# Designing a minibinder for ribosomal protein uL11

The target is a diatom (Bacillariophyta) protein containing the C-terminal domain of large ribosomal subunit protein uL11.

Target sequence: MTPSASSLVMKALNEPVRDRKKEKNIVHNGNITLDQVIDIARQMRERSMAKELSGTVKEILGTANSIGCTVNGENPRDVQSAIDDGEVEIPDE

The starting binder has 71 residues in three helices: DEAIELARRLMRAIRSAPNEEARRLAREAIRILQRLKRRASEREARTIQIFIAFFEAWLETIEEELEAENQ

Modelled complex:
């Protein structure tokens, strides 16, 4: 009688939106920090043959843009531009 | 294609849910994506791994909020 994972997800998608205890902000509205992106890039680089960490970071930013996730509350494309312009520096490791 | 749409649906569901439900949905999303990764090509698996990492990051945030609520 255990529902499948797909059923649970479909139920959640169909439920009315409920306000959380703190209604003023959406804490989990698909936003992550650049530090989290860098940590993700490090984990993926250890298992992959990525050449540069900044390249991996930009790939992750592109994926975030595809699903509508913001980074540091900004559009991931703007973060990518900041990296390309040298305004944001990504560690080598 | 289907992985991206699934990830969007899962993110939307987690975003709308109370923290207890959001935690469970995030865990389920990770399990679902890990199964899809096993069937995927190398290229698709890399994209799916990025989605898994996003849900893991959100799960960590959700768990921190649940800890704060118990204070």
């Amino acid at each position: 009688m255990t529902p499948s994972a797909s059923s649970l997800v479909m139920k959640a998608l169909n439920e009315p939106v409920r306000d959380r205890k703190k209604e003023k902000n959406i804490v989990h509205n698909g936003n992550i920090t650049l530090d989290q992106v860098i940590d993700i890039a490090r984990q993926m680089r250890e298992r992959s043959m990525a050449k540069e960490l900044s390249g991996t970071v930009k790939e992750i930013l592109g994926t975030a843009n595809s699903i509508g996730c913001t980074v540091n509350g900004e559009n991931p494309r703007d973060v990518q531009s900041a990296i390309d312009d040298g305004e944001v520096e990504i560690p080598d490791e | 294609d289907e992985a991206i749409e699934l990830a969007r649906r899962l993110m939307r569901a987690i975003r709308s849910a109370p923290n207890e439900e959001a935690r469970r949905l995030a865990r389920e999303a990770i399990r679902i994506l890990q199964r899809l990764k096993r069937r995927a090509s190398e290229r698709e698996a890399r994209t799916i791994q990025i989605f898994i990492a996003f849900f893991e990051a959100w799960l960590e945030t959700i768990e921190e909020e649940l800890e704060a609520e118990n204070q």

The site on the target includes a helical hydrophobic patch (Ile40, Met44, Ile60, Thr63, Ala64, Ile67), a loop around His28 to Gly30, and the helix running through Ala5 to Leu13. All structures and binding outcomes here are computed, not measured.

Each design mutates the incumbent, meaning the best design so far, and is compared with it. Mutations always refer to the binder.

## Helix 3 and the hydrophobic patch

Up, down or flat: where does binding go after p.Arg46Gln and p.Thr61Val?

Prediction: Down, with no reliable pose for the variant. In the incumbent, Arg46 lies against target Met44 and forms a salt bridge with Glu59, while Thr61 only grazes target Val27 and Gln36. Glutamine gives up the charge and valine the hydroxyl, so either could be responsible. The starting design stays.

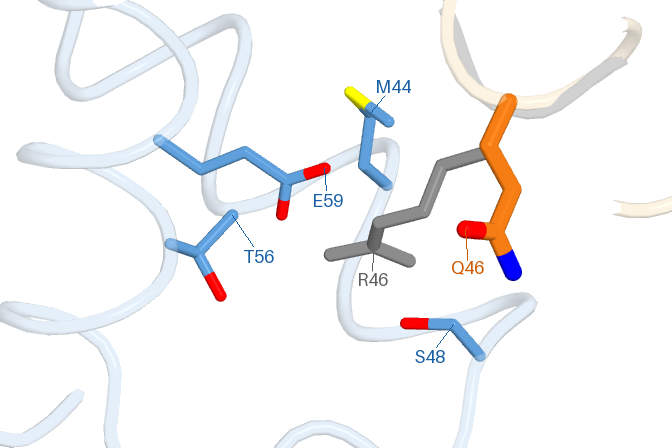
The p.Arg46Gln variant is laid onto the earlier pose near target Met44 and Glu59, with the old side chain gray, the new one orange and target residues blue. In every panel, a dashed line is a polar contact in that particular model; only those that persist from model to model count as bonds in the text.

What does p.Thr61Asn do to the interaction with the target?

Prediction: It tightens it greatly. Where threonine hardly reached, Asn61 hydrogen-bonds to target Gln36, and binder Trp58 gains a bond to the target's Asn31 backbone. The amide's extra reach probably suits this polar spot, outweighing lost contacts from binder Arg8 and Leu10. This design becomes the incumbent.

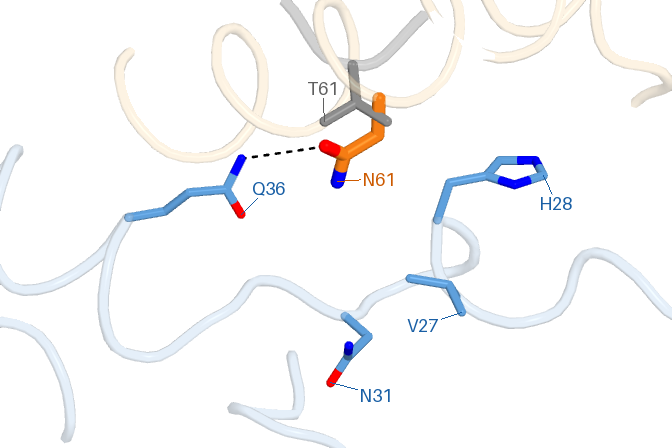
The p.Thr61Asn mutation is shown with target Val27, His28, Asn31 and Gln36.

Where does the variant with p.Glu42Gln and p.Ile50Met land relative to the incumbent?

Prediction: Below it. Position 42 loses only a faint contact with target Arg47. Met50 keeps isoleucine's contacts with target Met44, Ile60 and Thr63 and adds Glu59, but binder Arg46 leaves Met44. Flexible methionine may fit less well than branched isoleucine, though the two mutations cannot be separated.

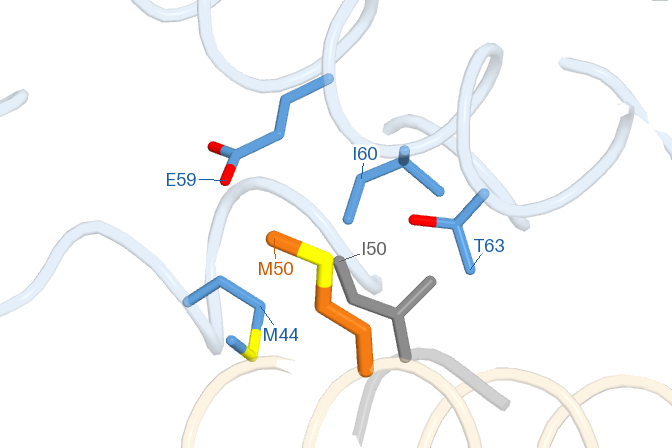
The p.Ile50Met mutation is shown with target Met44, Glu59, Ile60 and Thr63.

Is the effect of p.Ser16Gln and p.Ala57Met on affinity positive, negative or null?

Prediction: Null. Position 16, in helix 1, stays at the fringe. Alanine at 57 only brushed target Ile32 and Gln36, whereas methionine rests on Gln36 and Ile40; meanwhile, binder Gln49 loses target Met44. There seems to be room for a longer side chain, without clear benefit. Neither mutation is kept.

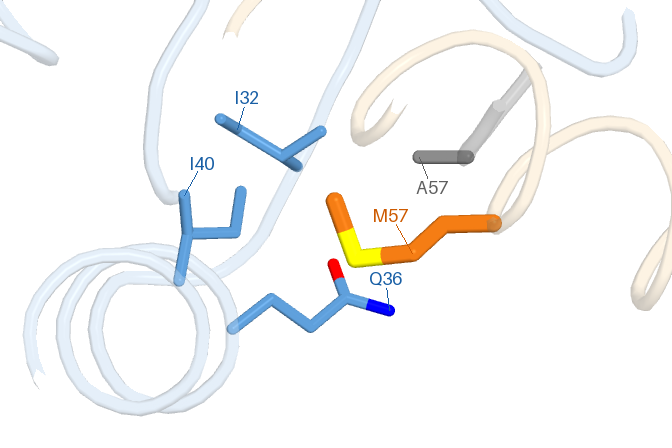
The p.Ala57Met mutation is shown with target Ile32, Gln36 and Ile40.

Does binding go up, go down or stay flat after p.Ile50Tyr and p.Trp58Tyr?

Prediction: Sharply down, and the pose becomes uncertain. Ile50 sat against target Met44, Ile60 and Thr63, while Trp58 covered the target loop from His28 to Asn31 and hydrogen-bonded to its backbone. Tyrosine may be too bulky at 50, may fail to replace those bonds at 58, or both.

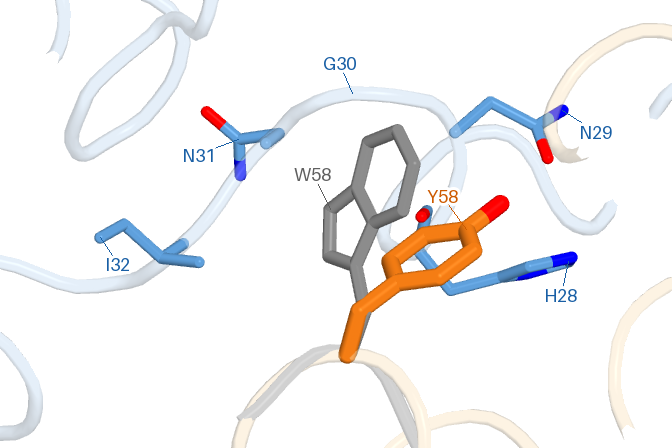
The p.Trp58Tyr variant is laid onto the earlier pose beside target His28 through Ile32.

## Helix 1 and the target loop

How does the interaction respond to p.Leu6Phe and p.Arg15Asn?

Prediction: It holds, with no notable change. Position 6 swaps a glancing contact with target Ala5 for one with Leu13. Asn15 lies against target Asn29 just as arginine did, suggesting that this contact needs neither length nor charge. The incumbent stays.

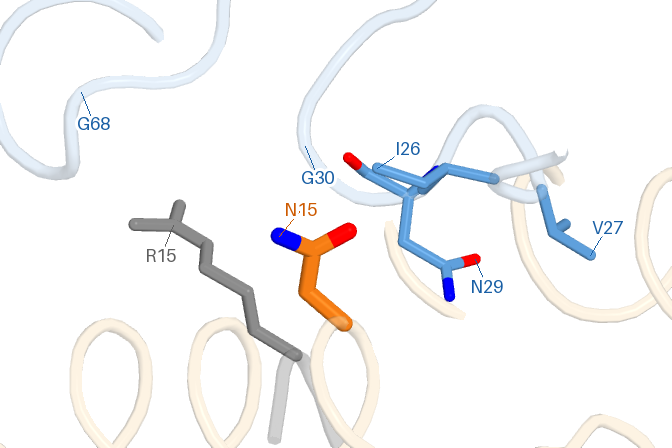
The p.Arg15Asn mutation is shown with target Val27, Asn29, Gly30 and Gly68.

Does a design with p.Met11Val and p.Trp58Met land above, below or level with the incumbent?

Prediction: Above it. Met11 touched target Gly30, Ile67, Gly68 and Cys69; valine keeps only Ile67. Met58 gives up tryptophan's backbone bonds and settles on target Gly30 and Cys69. Binder Leu6, Ala7 and Arg8 gain contacts, so the smaller pair may let helix 1 sit closer. Both mutations are carried forward.

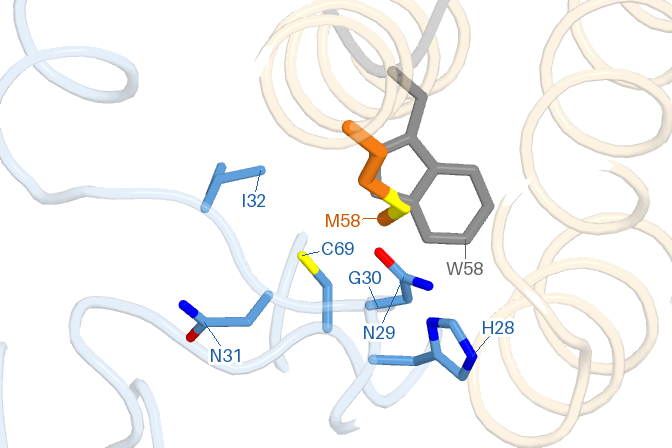
The p.Trp58Met mutation is shown with target His28 through Ile32 and Cys69.

Are p.Leu6Trp and p.Arg9Val positive, negative or null for affinity?

Prediction: Negative. Trp6 keeps target Val9 and trades Ala5 for Ser6, while position 9 remains marginal. In helix 2, binder Arg24 loses its salt bridge to target Glu15, and Arg35 leaves target Leu8. The large ring may push that helix away, but the valine could also contribute.

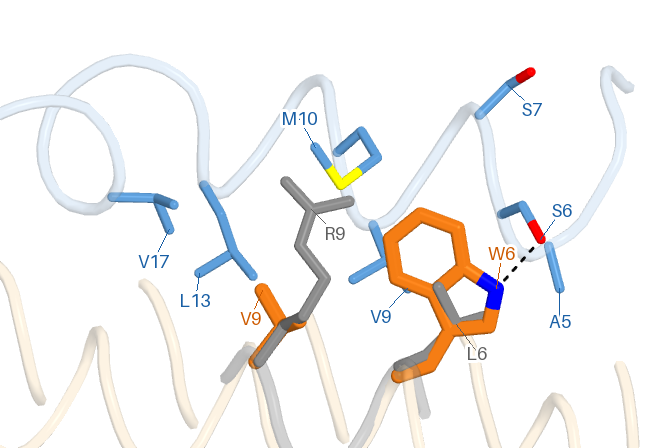
The p.Leu6Trp and p.Arg9Val mutations are shown with target Ala5, Ser6, Val9, Met10 and Leu13.

Up, down or flat: what follows p.Arg15Glu and p.Asn70Gly?

Prediction: Flat. In this incumbent, Arg15 hydrogen-bonds to the backbone of target Gly30 and Gly68, whereas glutamate only skims the loop. Position 70 has no lasting contact either way. Those arginine bonds appear dispensable, and the incumbent is unchanged.

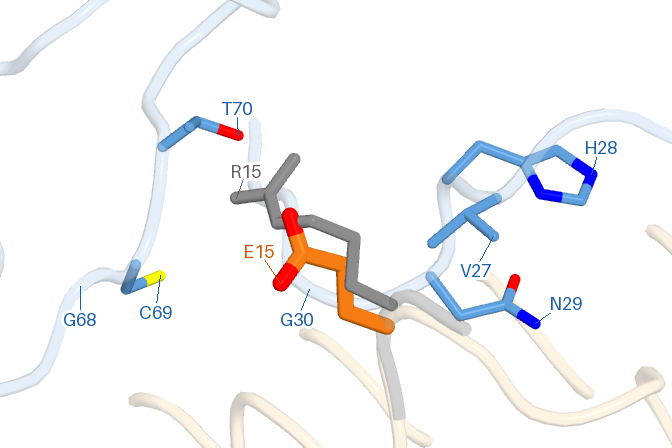
The p.Arg15Glu mutation is shown with target Val27, Asn29, Gly30 and Gly68.

## The binder's loop and helix 2

What does p.Ala17Pro do to the interaction?

Prediction: It loosens it greatly. Ala17, in the binder's loop, just brushed target Asn29. Proline meets target Val17 instead, and the pose shifts: binder Arg15 and Asn19 lose hydrogen bonds to the target loop, and binder Ile32 leaves target Leu8. Proline's constrained backbone probably reshapes the turn and displaces its neighbours.

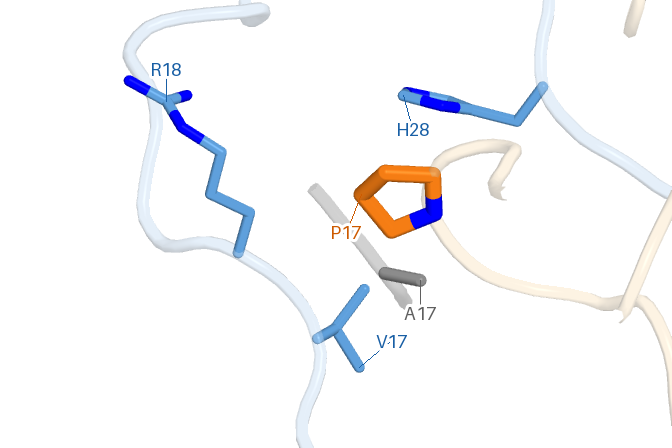
The p.Ala17Pro mutation is shown with target Val17, Arg18 and His28.

Where do p.Pro18Ile and p.Phe54Arg place the design against the incumbent?

Prediction: Far below it, without a dependable pose. Pro18 rested on target Asp19. Phe54, in helix 3, filled a pocket lined by target Ile32, Ile40, Ile60, Thr63, Ala64 and Ile67. Burying a charge there is a likely cost, although the loop mutation may add to it.

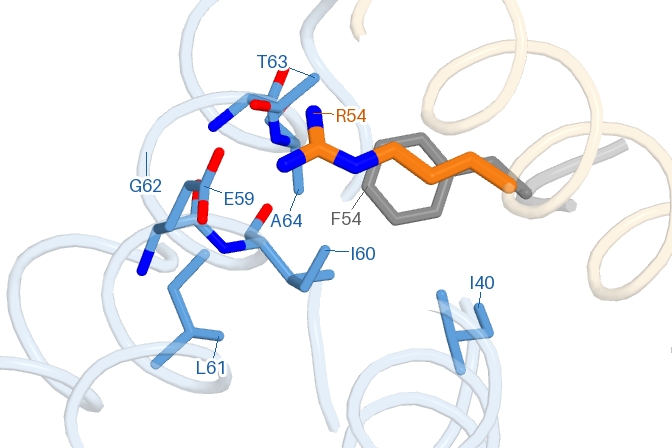
The p.Phe54Arg variant is laid onto the earlier pose near target Ile40, Ile60, Thr63 and Ala64.

Is the effect of p.Arg15Asp and p.Glu21Tyr on affinity positive, negative or null?

Prediction: Null, although the pose moves. Asp15 retains a bond to the target's Gly30 backbone and touches His28. Position 21 goes from skimming the region around target Glu15 to lying on Leu8, while binder Arg24 loses its salt bridge. Gains and losses may cancel, and neither mutation is kept.

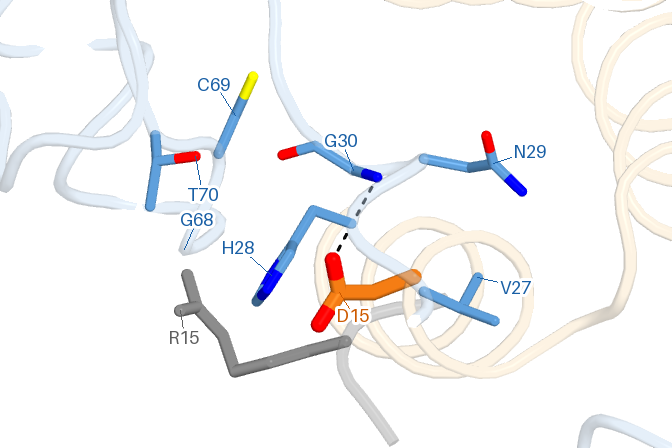
The p.Arg15Asp mutation is shown with target His28, Asn29, Gly30 and Gly68.

Which way does binding go after p.Leu36Tyr: up, down or flat?

Prediction: Flat. Leu36, in helix 2, touches target Ala5, but tyrosine finds no steady partner. Elsewhere, binder Glu60 gains a hydrogen bond to target Gln36. The Ala5 contact seems to matter little, and the incumbent stays.

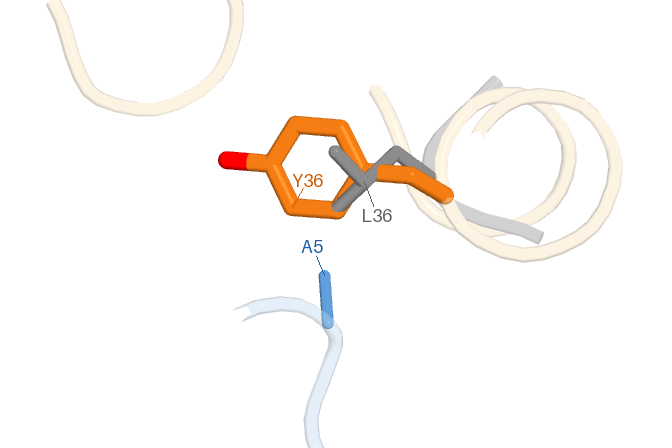
The p.Leu36Tyr mutation is shown with target Ala5.

## The central pocket and its surroundings

What happens to the interaction with p.Arg46Glu and p.Phe54Tyr?

Prediction: It loosens greatly, and no pose can be trusted. Arg46 paired with target Glu59 and bonded to the Met44 backbone, so glutamate would bring like charges together. Tyrosine would add a hydroxyl to the largely nonpolar pocket that holds Phe54. Either is a plausible cause.

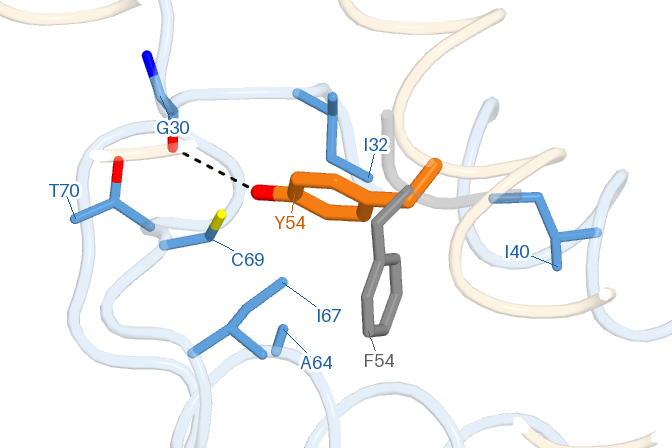
The p.Phe54Tyr mutation is shown with target Ile32, Ile40, Ala64 and Ile67.

Where does the variant with p.Arg15Asn and p.Arg46Tyr land?

Prediction: Above the incumbent. Asn15 keeps a bond to the target's Gly30 backbone and trades Gly68 for His28. Tyr46 replaces the salt bridge with a hydrogen bond to target Glu59 and lies across Met44 and Arg47, so this position evidently need not be positive. Asn15 appeared earlier in a neutral design, which hints at the tyrosine, but the background differed. Both mutations are carried forward.

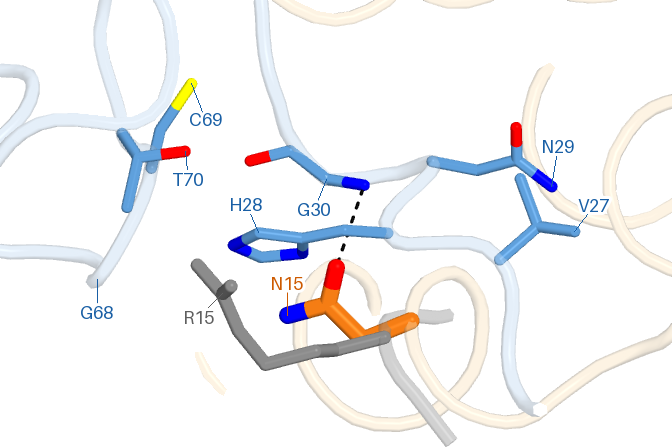
The p.Arg15Asn mutation is shown with target His28, Asn29, Gly30 and Gly68.

Positive, negative or null: how do p.Gln34Glu and p.Phe54Leu affect affinity?

Prediction: Null. Position 34, in helix 2, has no steady contact in either form. Leu54 retains target Thr63 and Ala64 but loses the pocket's isoleucines. Set beside the arginine and tyrosine designs, this suggests that nonpolar character matters more here than an aromatic ring. The incumbent keeps Phe54.

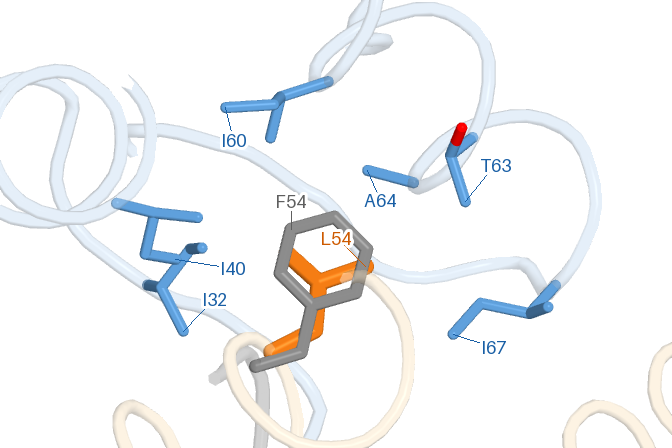
The p.Phe54Leu mutation is shown with target Ile32, Ile40, Ile60, Thr63, Ala64 and Ile67.

Is binding up, down or flat after p.Ala57Pro?

Prediction: Sharply down. Proline still touches target Ile32 and Gln36, but alanine's backbone hydrogen bond to Gln36 disappears, and binder Tyr46 no longer lies against target Glu59. Since methionine was tolerated here, size is an unlikely cause. Proline lacks a backbone NH and probably distorts helix 3.

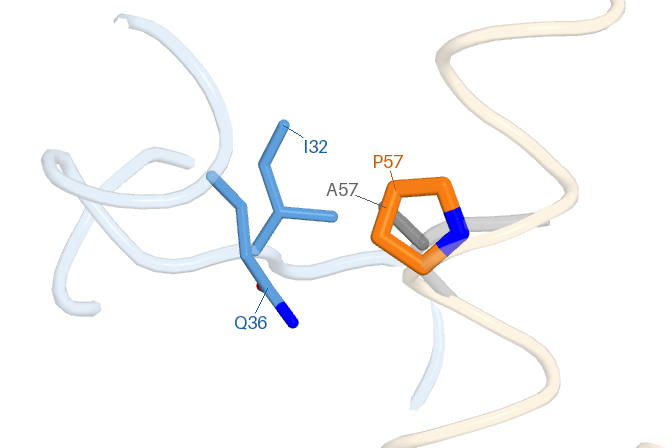
The p.Ala57Pro mutation is shown with target Ile32 and Gln36, with the old binder laid onto the new pose.

What do p.Ile14Ala and p.Ile50Met do to the interaction?

Prediction: They loosen it greatly, leaving the pose in doubt. Ile14, in helix 1, rested on target Asn29, which alanine may be too short to reach. Ile50 sat against target Met44, Ile60 and Thr63. Every design replacing it has fared worse, though always alongside a second mutation.

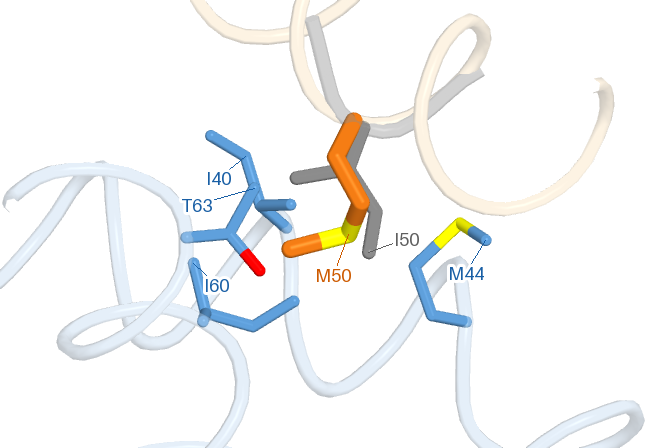
The p.Ile50Met variant is laid onto the earlier pose near target Ile40, Met44, Ile60 and Thr63.

Where does the design with p.Pro18Ser and p.Ala53Leu stand relative to the incumbent?

Prediction: Above it. Pro18 touched target Glu23; serine instead lies against Asp19 and Arg20 and hydrogen-bonds to the Asp19 backbone, helped perhaps by the NH and hydroxyl that proline lacks. Leu53 extends alanine's contact with target Ile40 to Gln43 and Met44, covering more of the patch. Either or both may help, and both are kept.

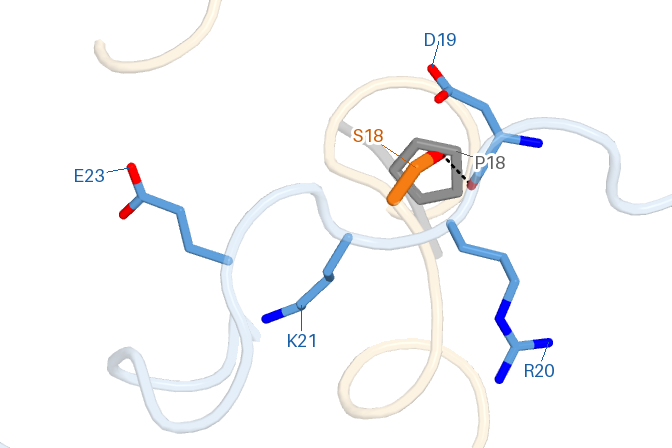
The p.Pro18Ser mutation is shown with target Asp19, Arg20, Lys21 and Glu23.

## What this target wants from a binder

The best design carries p.Met11Val, p.Arg15Asn, p.Pro18Ser, p.Arg46Tyr, p.Ala53Leu, p.Trp58Met and p.Thr61Asn. It is predicted to bind far better than the starting design, with a confidently modelled interface.

Final sequence: DEAIELARRLVRAINSASNEEARRLAREAIRILQRLKRRASEREAYTIQIFILFFEAMLENIEEELEAENQ

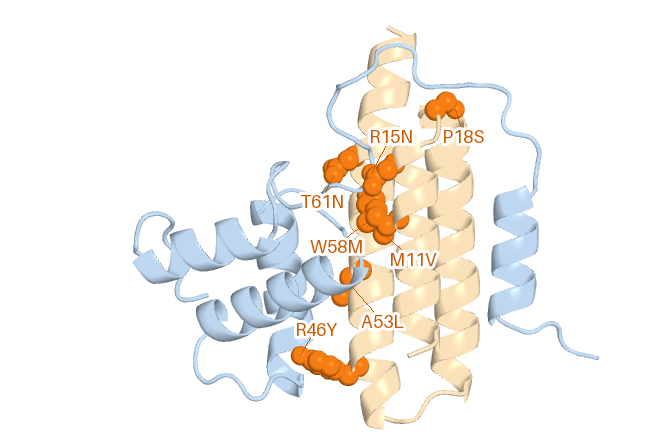
The final complex shows the target in pale blue and the binder in pale orange, with side chains that differ from the start as orange spheres.

The predictions favor a nonpolar face on binder helix 3: isoleucine at 50, leucine at 53, and phenylalanine or leucine at 54, set against the target's hydrophobic patch. Around it they favor hydrogen-bonding side chains, with Tyr46 reaching target Glu59 and Asn61 reaching target Gln36. Only Asn61 shows its benefit as a lone mutation.

Along the target's loops, they favor binder Val11 paired with Met58, and small polar residues at 15 and 18, although position 15 accepts either charge. Binder Arg24 and Ile32 hold helix 2 against target Glu15 and the helix around Leu8.

The clearest thing to avoid is proline at binder position 17 or 57. Paired mutations also argue, less directly, against charged or hydroxyl-bearing side chains at 54, replacing Ile50, glutamate or glutamine at 46, alanine at 14 and tryptophan at 6.